# Side-chain swaps in a nanobody against a LytR/AlgR response regulator

The target is a LytR/AlgR family response regulator transcription factor from Saccharicrinis fermentans, possibly a single domain of the full protein.

Target sequence: MNTEKVLLKNETCIKQVRYSDITHISICGDCSTFMLNDTSSFSLSKSLNEISKKLPDYFIRVNRNYIINSEHIQEFRYKSRKITLEGNITFTVSHRNLKLVKDTLSAISFNL

Starting nanobody: EVQLVESGGGLVQAGGSLRLSCVASGIIDDGHLIAWYRQPPGNERDWVATIYRGRENYADSVKGRFTVSRDNAKNTLYLQMNSLEPEDTATYYCWDFRNRIWGQGTLVTVSS

Predicted structure:
């Protein structure tokens, strides 16, 4: 289990969270919003591109709007390009990112 | 900025072996996702193998014939290729998932 933490900062708040508590990150206008396991969220003024470079490699960009924590993935259906996370939250993987997502999951998961 | 340099490619007869190296210019650790890919002539680049946090993962087409390894002290990834087949002919690349950087590649040609 990854116990490492990341410090999230915006203009009003500092919040320390475990990487395992982050389910996904979304675009919110000019900012990005981290969604946590406990349904709380935290927004900061960095792009998904900037954020992606600073997160562990198992955080995967699935389309222009979302980065997901691949350790929360329950199912990925290739034809429909649908990823389902724990809690039954579903994301569509863009055609451009489909190969990257497949390759990342193959690379990081225990495969039978 | 990380740069990747592959080496060890060449011409080999079917049934032969080659060992490829991928040297990273920056520091890499077990959590740094760098993978082997290959691009057969006229085709897309396909994921081949990864070693990530001690876990080895392989594409179905190379399981049992290829072995991936990593030497973090040397910032190097290795690919041992045994029982080579003409279908393994390709340019072999390293891909850095974190920095989204390809190496320049090393050509492997397997003759009948």
């Amino acid at each position: 289990m990854n116990t490492e933490k990341v410090l999230l900062k915006n203009e009003t708040c500092i919040k320390q969270v475990r990487y395992s508590d982050i389910t996904h990150i979304s675009i919110c206008g000019d900012c990005s919003t981290f969604m946590l396991n406990d349904t709380s969220s935290f927004s900061l003024s960095k792009s998904l591109n900037e954020i992606s470079k600073k997160l562990p490699d198992y955080f995967i960009r699935v389309n222009r709007n979302y980065i997901i924590n691949s350790e929360h993935i329950q199912e990925f259906r290739y034809k429909s390009r649908k990823i389902t996370l724990e809690g039954n939250i579903t994301f569509t993987v863009s055609h451009r990112n489909l190969k990257l997502v497949k390759d990342t999951l193959s690379a990081i998961s225990f495969n039978l | 900025e990380v740069q990747l340099v592959e080496s060890g490619g060449g011409l080999v007869q079917a049934g032969g072996s080659l060992r490829l190296s991928c040297v990273a210019s920056g520091i890499i650790d077990d959590g740094h996702l760098i993978a082997w890919y290959r691009q057969p002539p006229g085709n897309e680049r396909d994921w081949v193998a990864t070693i990530y946090r001690g876990r080895e993962n392989y594409a179905d087409s190379v399981k049992g014939r290829f072995t991936v390894s990593r030497d973090n002290a040397k910032n190097t990834l290795y690919l041992q290729m045994n029982s080579l087949e003409p279908e393994d002919t390709a340019t072999y690349y390293c891909w850095d998932f974190r920095n989204r950087i390809w190496g320049q590649g090393t050509l492997v040609t397997v003759s009948s």

The site combines a helical stretch from Lys99 to Ile108, the tail that follows it, and a loop containing Asp57. Residues are numbered sequentially along each chain, not by an antibody scheme. All structures and binding effects described here are computed, not measured.

Each candidate is built from, and compared with, the best design so far, called the working design.

## Thr50→Ala and Phe97→Lys

The nanobody's Thr50, in CDR2, rests against target Ala107, while its Phe97, in CDR3, lies on the helix at Leu100, Asp103 and Thr104. Together the swaps are predicted to improve binding, and both enter the working design.

Ala50 still touches Ala107. Lys97 forms a salt bridge with target Asp57 and hydrogen bonds to the backbone of Asp57 and Phe59, while the nanobody's Trp95 now covers Leu100. An amine suits those oxygen partners, although this paired change cannot apportion the credit.

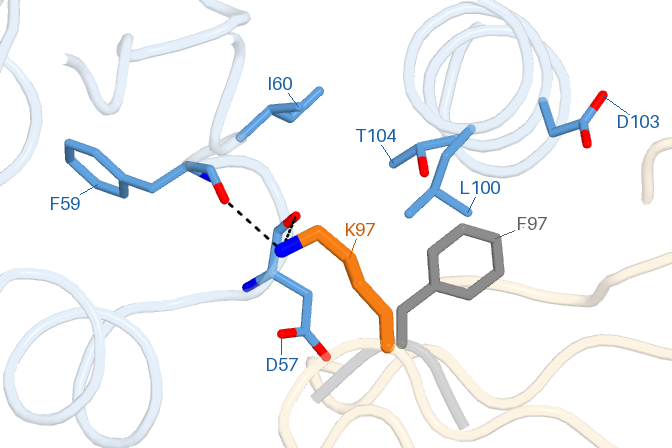
Phe97→Lys near target Asp57, Phe59 and Thr104, with the old side chain gray, the new one orange and target residues blue. Here and below, any dashes link polar atoms that lie close in one sampled model; some don't hold up in repeat predictions, and the text doesn't count them.

## Arg98→Ile

CDR3's Arg98 touches target Lys53 and forms a salt bridge with target Asp57. Isoleucine here is predicted to impair binding severely. It reaches both residues but cannot pair with a carboxylate, so the missing charge is the likely cost.

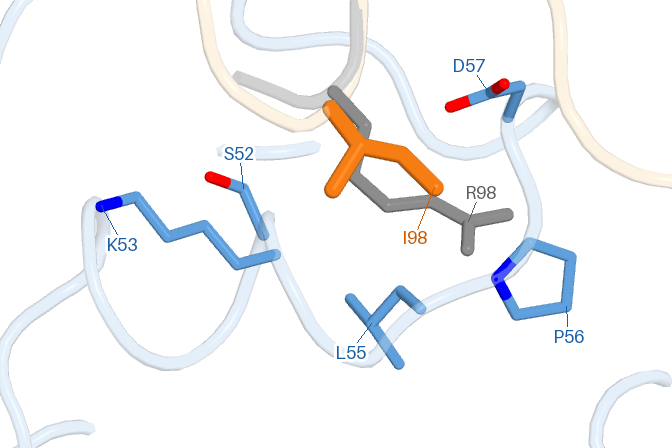
Arg98→Ile beside target Lys53 and Asp57.

## Arg98→Tyr

The same salt-bridging arginine now becomes tyrosine. This swap is predicted to be harmful, and Arg98 stays.

Tyr98 hydrogen-bonds to the backbone of target Lys53 and, through its own backbone, to Asp57. The salt bridge is gone, however, as is the bond from nanobody Lys97 to target Phe59. Neutral contacts seem to compensate only partly.

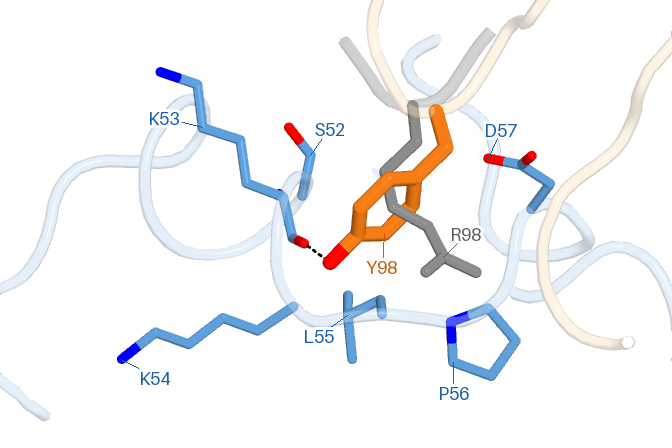
Arg98→Tyr beside target Lys53 and Asp57.

## Ala50→Leu and Lys97→Met

The nanobody's Ala50 sits against target Ala107, and its Lys97 bonds to the Asp57 loop. The pair of swaps is predicted to diminish binding greatly, and neither is kept.

No reliable bound arrangement emerges. Leucine may crowd the helix, and methionine lacks lysine's amine, but either or both could be responsible.

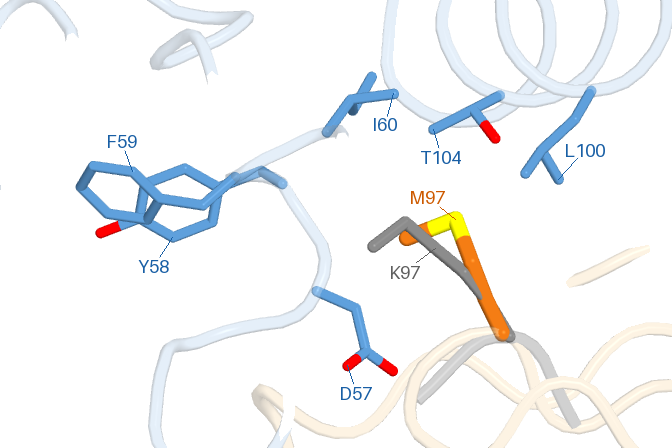
Lys97→Met near target Asp57, Phe59 and Thr104.

## Leu33→Ile

Leu33, in CDR1, touches target Asp57, Ala107 and Ile108, and its backbone hydrogen-bonds to Asp57. Its isomer is predicted to be very harmful.

Ile33 keeps the hydrogen bond but misses Ala107. Nanobody Trp47 also leaves Ala107, and Lys97 loses its salt bridge. Branching closer to the backbone probably spoils the fit, so leucine remains.

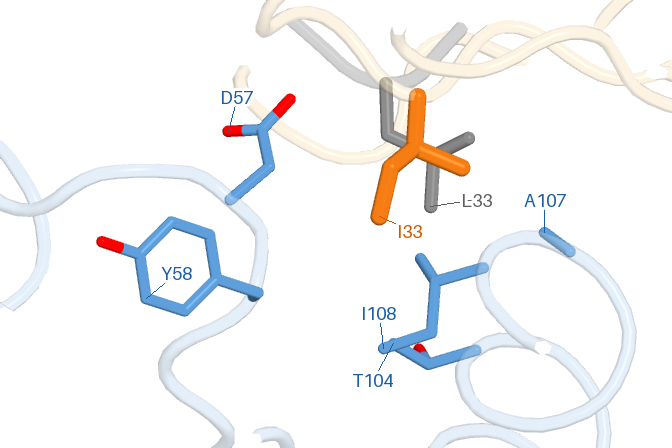
Leu33→Ile among target Asp57, Ala107 and Ile108.

## Asn99→Ser and Arg100→Ser

In CDR3, Asn99 only grazes target Lys53, while Arg100 hydrogen-bonds to target Asn49 and lies near the like-charged Arg61. The double swap is predicted to boost binding and is carried forward.

Neither serine holds a lasting target contact. Elsewhere, nanobody Gly31 gains a backbone hydrogen bond with target Asp57, and nanobody Arg53 pairs with Glu4. Smaller side chains may let the loops settle differently.

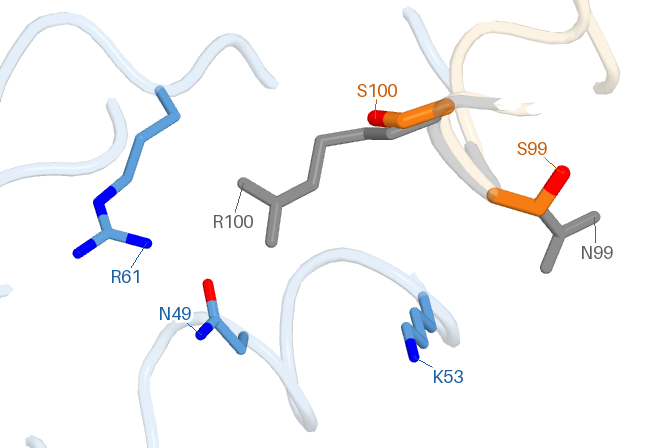
Asn99→Ser and Arg100→Ser near target Asn49, Lys53 and Arg61.

## Tyr52→Asn and Trp95→Ile

Tyr52 in CDR2 lies against target Ile108, and Trp95 in CDR3 against target Leu100. Replacing both is predicted to impair binding sharply, so the rings stay.

The complex cannot be modelled with confidence. Less cover for the two hydrophobic target residues is a plausible cause, though the swaps cannot be judged separately.

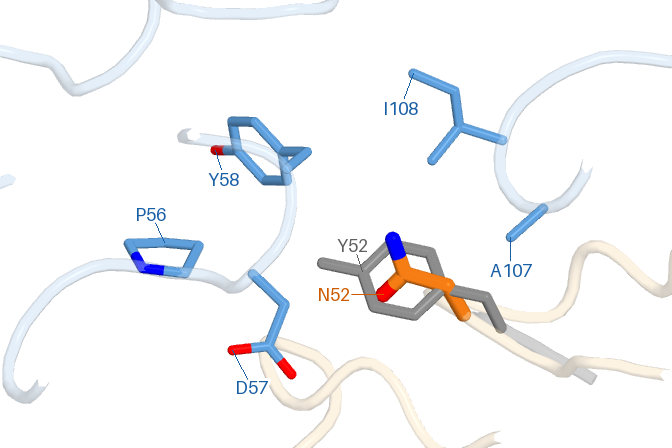
Tyr52→Asn near target Tyr58 and Ile108.

## Ser100→Arg

The nanobody's Ser100, which has no stable target partner, reverts to arginine. This is predicted to be harmless but no help, and the working design keeps serine.

Arg100 merely brushes target Arg61, Asn97 and Leu100. The position appears tolerant, suggesting that the earlier gain owes more to nanobody Ser99 than to removing a repulsive charge.

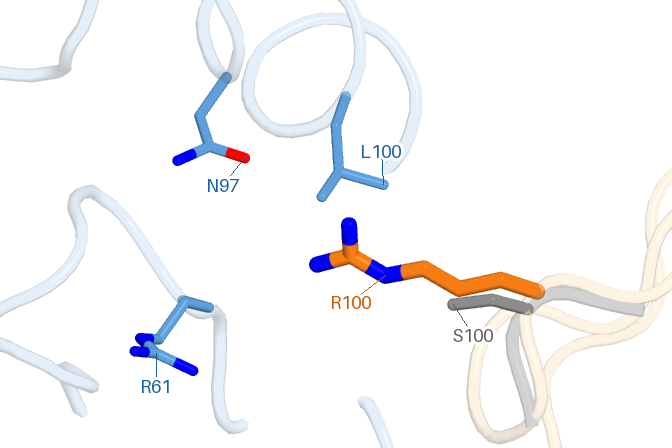
Ser100→Arg near target Arg61, Asn97 and Leu100.

## Asn57→His and Lys97→Glu

CDR2's Asn57 touches target Ser106 and hydrogen-bonds to the Ala107 backbone, while CDR3's Lys97 pairs with target Asp57. This candidate is predicted to diminish binding drastically and is set aside.

The nanobody docks differently, with His57 against target Ile14 and Glu97 paired with target Lys9. Repulsion between glutamate and Asp57 could disfavor the original site, but histidine may contribute too.

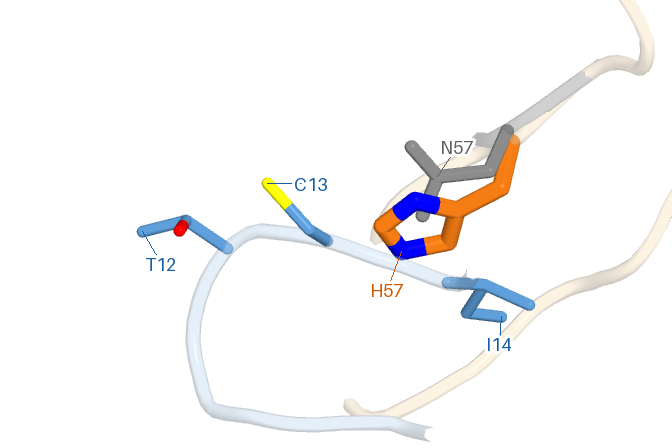
Asn57→His near target Thr12, Cys13 and Ile14, with the old binder laid onto the new pose.

## Trp95→Phe

The nanobody's Trp95 covers Leu100 on the target helix. Phenylalanine is predicted to be helpful, and it joins the working design.

Phe95 touches the same leucine, so the contacts do not explain the gain. The smaller ring may simply fit more comfortably.

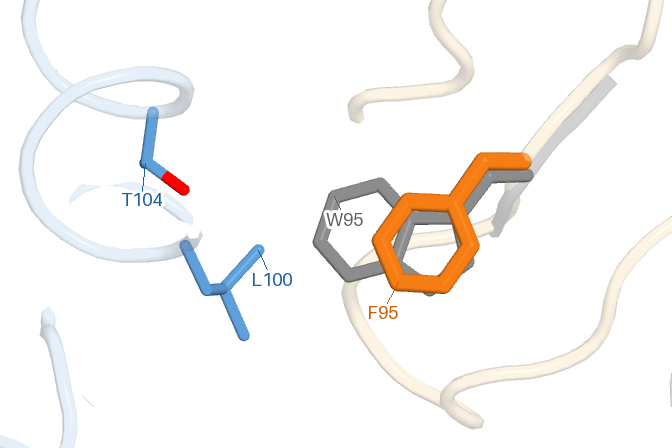
Trp95→Phe beside target Leu100 and Thr104.

## Asn57→Leu

Nanobody Asn57 now hydrogen-bonds to target Asn111 and to the backbone of Ala107 and Ser109. Leucine is predicted to be highly harmful, and the swap is dropped.

The model finds no dependable placement for the nanobody. Leucine resembles asparagine in size, which points to the lost hydrogen-bonding amide as the cause.

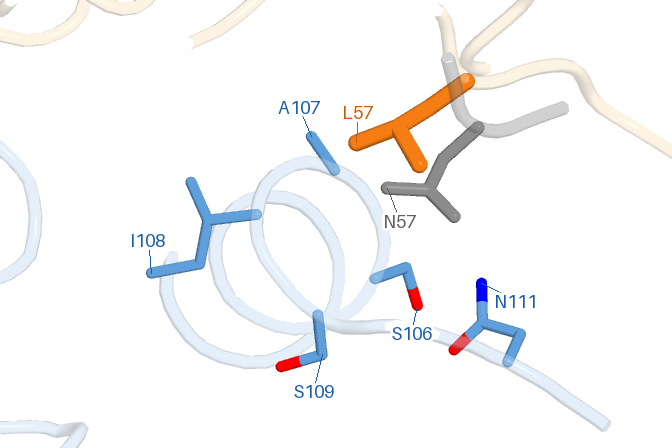
Asn57→Leu near target Ala107, Ser109 and Asn111.

## Lys97→Phe

Nanobody Lys97, bonded to the backbone of target Asp57 and Phe59, returns to its starting identity. The reversal is predicted to impair binding, so lysine stays.

Phe97 lies on Leu100, Asp103 and Thr104 again, while framework Arg45 loses its hydrogen bond to target Lys99. This single swap supports the inference that bonding to the loop is worth more here than covering the helix.

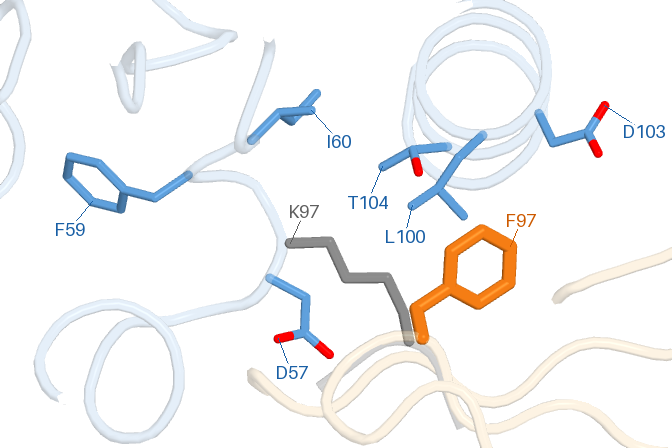
Lys97→Phe among target Asp57, Phe59, Leu100, Asp103 and Thr104.

## Asn57→Met

Methionine replaces the nanobody asparagine that bonds to target Ala107, Ser109 and Asn111. It is predicted to diminish binding substantially and is not retained.

Met57 touches all of those residues, plus Phe110, but hydrogen-bonds to none. Nanobody Arg55 also loses Phe110, and Arg53 its bridge to Glu4. As with leucine, a nonpolar side chain appears to be a poor substitute for the amide.

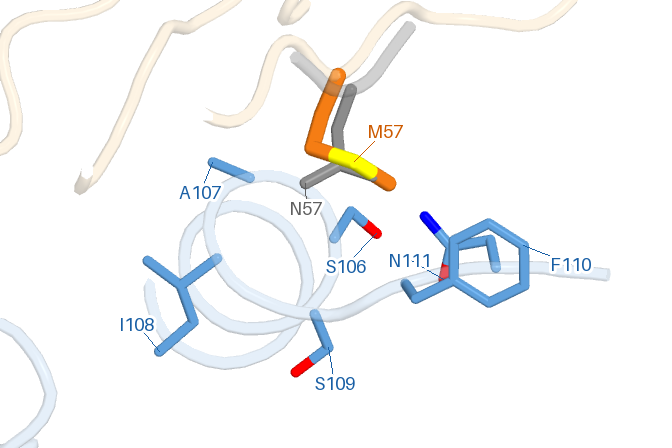
Asn57→Met along target Ser106 to Asn111.

## Tyr52→Asp and Asn57→Tyr

Within CDR2, Tyr52 rests on target Tyr58 and Ile108, and Asn57 bonds to the helix end and tail. Changing both is predicted to be severely harmful, leaving the working design as it is.

The binding geometry becomes uncertain. Aspartate would put charge against a hydrophobic patch, and tyrosine may be too bulky to reproduce asparagine's bonds.

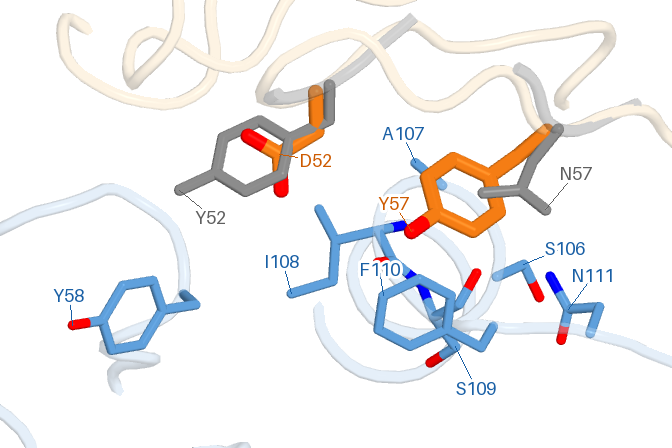
Tyr52→Asp and Asn57→Tyr near target Tyr58, Ile108 and Asn111, with the variant laid onto the earlier design's pose.

## Leu33→Ile with Phe95 in place

In the current working design, nanobody Leu33 reaches target Thr104 as well as Asp57, Ala107 and Ile108. Isoleucine is predicted to impair binding strongly here too, and leucine stays.

Ile33 misses both Thr104 and Ala107. Its repeated loss of Ala107 suggests that shape matters as well as hydrophobicity.

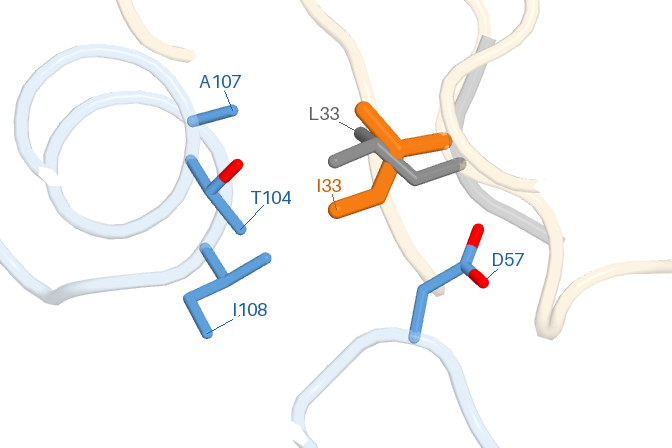
Leu33→Ile among target Asp57, Thr104, Ala107 and Ile108.

## Tyr52→Asp and Asn57→Arg

This candidate removes the nanobody's ring from target Tyr58 and Ile108 and its amide from beside Ala107, Ser109 and Asn111. It is predicted to diminish binding steeply and is discarded.

No trustworthy complex results. Arginine can donate hydrogen bonds but may be too long here, and the accompanying aspartate prevents a separate verdict.

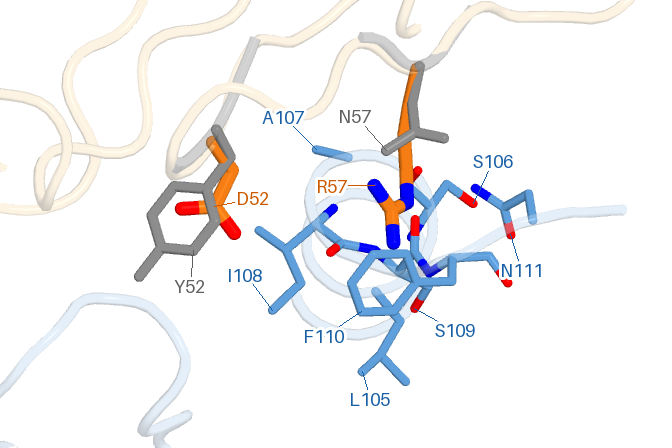
Tyr52→Asp and Asn57→Arg near target Ala107 to Asn111, with the variant laid onto the earlier design's pose.

## Arg53→Lys and Phe95→Gly

CDR2's Arg53 forms a salt bridge with target Glu4, and CDR3's Phe95 covers target Leu100. Together these swaps are predicted to be very harmful, and neither is adopted.

Lys53 of the nanobody pairs with target Glu71 instead, Gly95 makes no persistent contact, and framework Tyr37 loses target Asp103. Removing the ring may unseat the nanobody from the helix, though the lysine could share the blame.

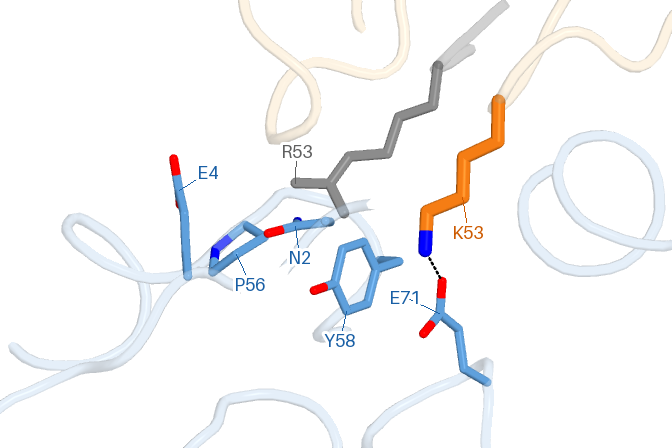
Arg53→Lys near target Glu4 and Glu71.

## The resulting design and what the target favors

The best design carries Thr50→Ala, Trp95→Phe, Phe97→Lys, Asn99→Ser and Arg100→Ser. It is predicted to improve binding greatly over the start, with a confidently modelled interface.

Final nanobody: EVQLVESGGGLVQAGGSLRLSCVASGIIDDGHLIAWYRQPPGNERDWVAAIYRGRENYADSVKGRFTVSRDNAKNTLYLQMNSLEPEDTATYYCFDKRSSIWGQGTLVTVSS

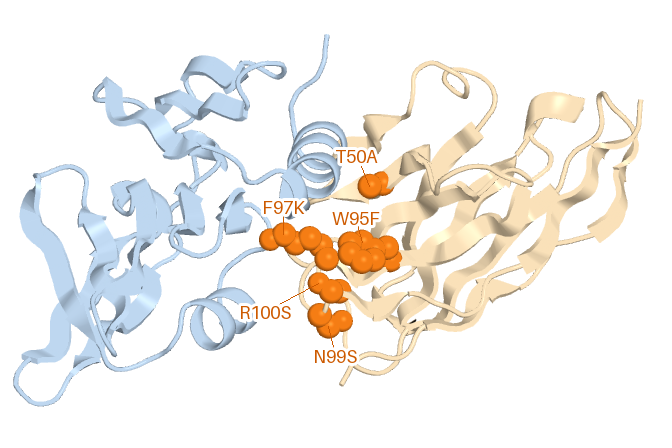
The whole final complex, with the target pale blue, the nanobody pale orange and side chains that differ from the start as orange spheres.

Around target Asp57, the predictions favor positive side chains: nanobody Lys97 to bond with the loop backbone and Arg98 to form the salt bridge. At the helix end and tail, they favor a compact amide, nanobody Asn57.

Along the helix, they favor well-fitted nonpolar surfaces, with Leu33 and a small Ala50 against target Ala107, Phe95 on target Leu100 and Tyr52 on target Ile108. Support for Ala50 and Tyr52 comes only from paired swaps. Framework Tyr37, Arg45 and Trp47 also contact the helix but are never varied. Nanobody positions 99 and 100 need no direct contact, and serine serves at both.

The predictions argue against removing positive charge at nanobody positions 97 or 98, putting nonpolar side chains at 57, or using isoleucine at 33. Stripping the rings from 52 or 95 also looks risky, although that evidence always involves a second swap.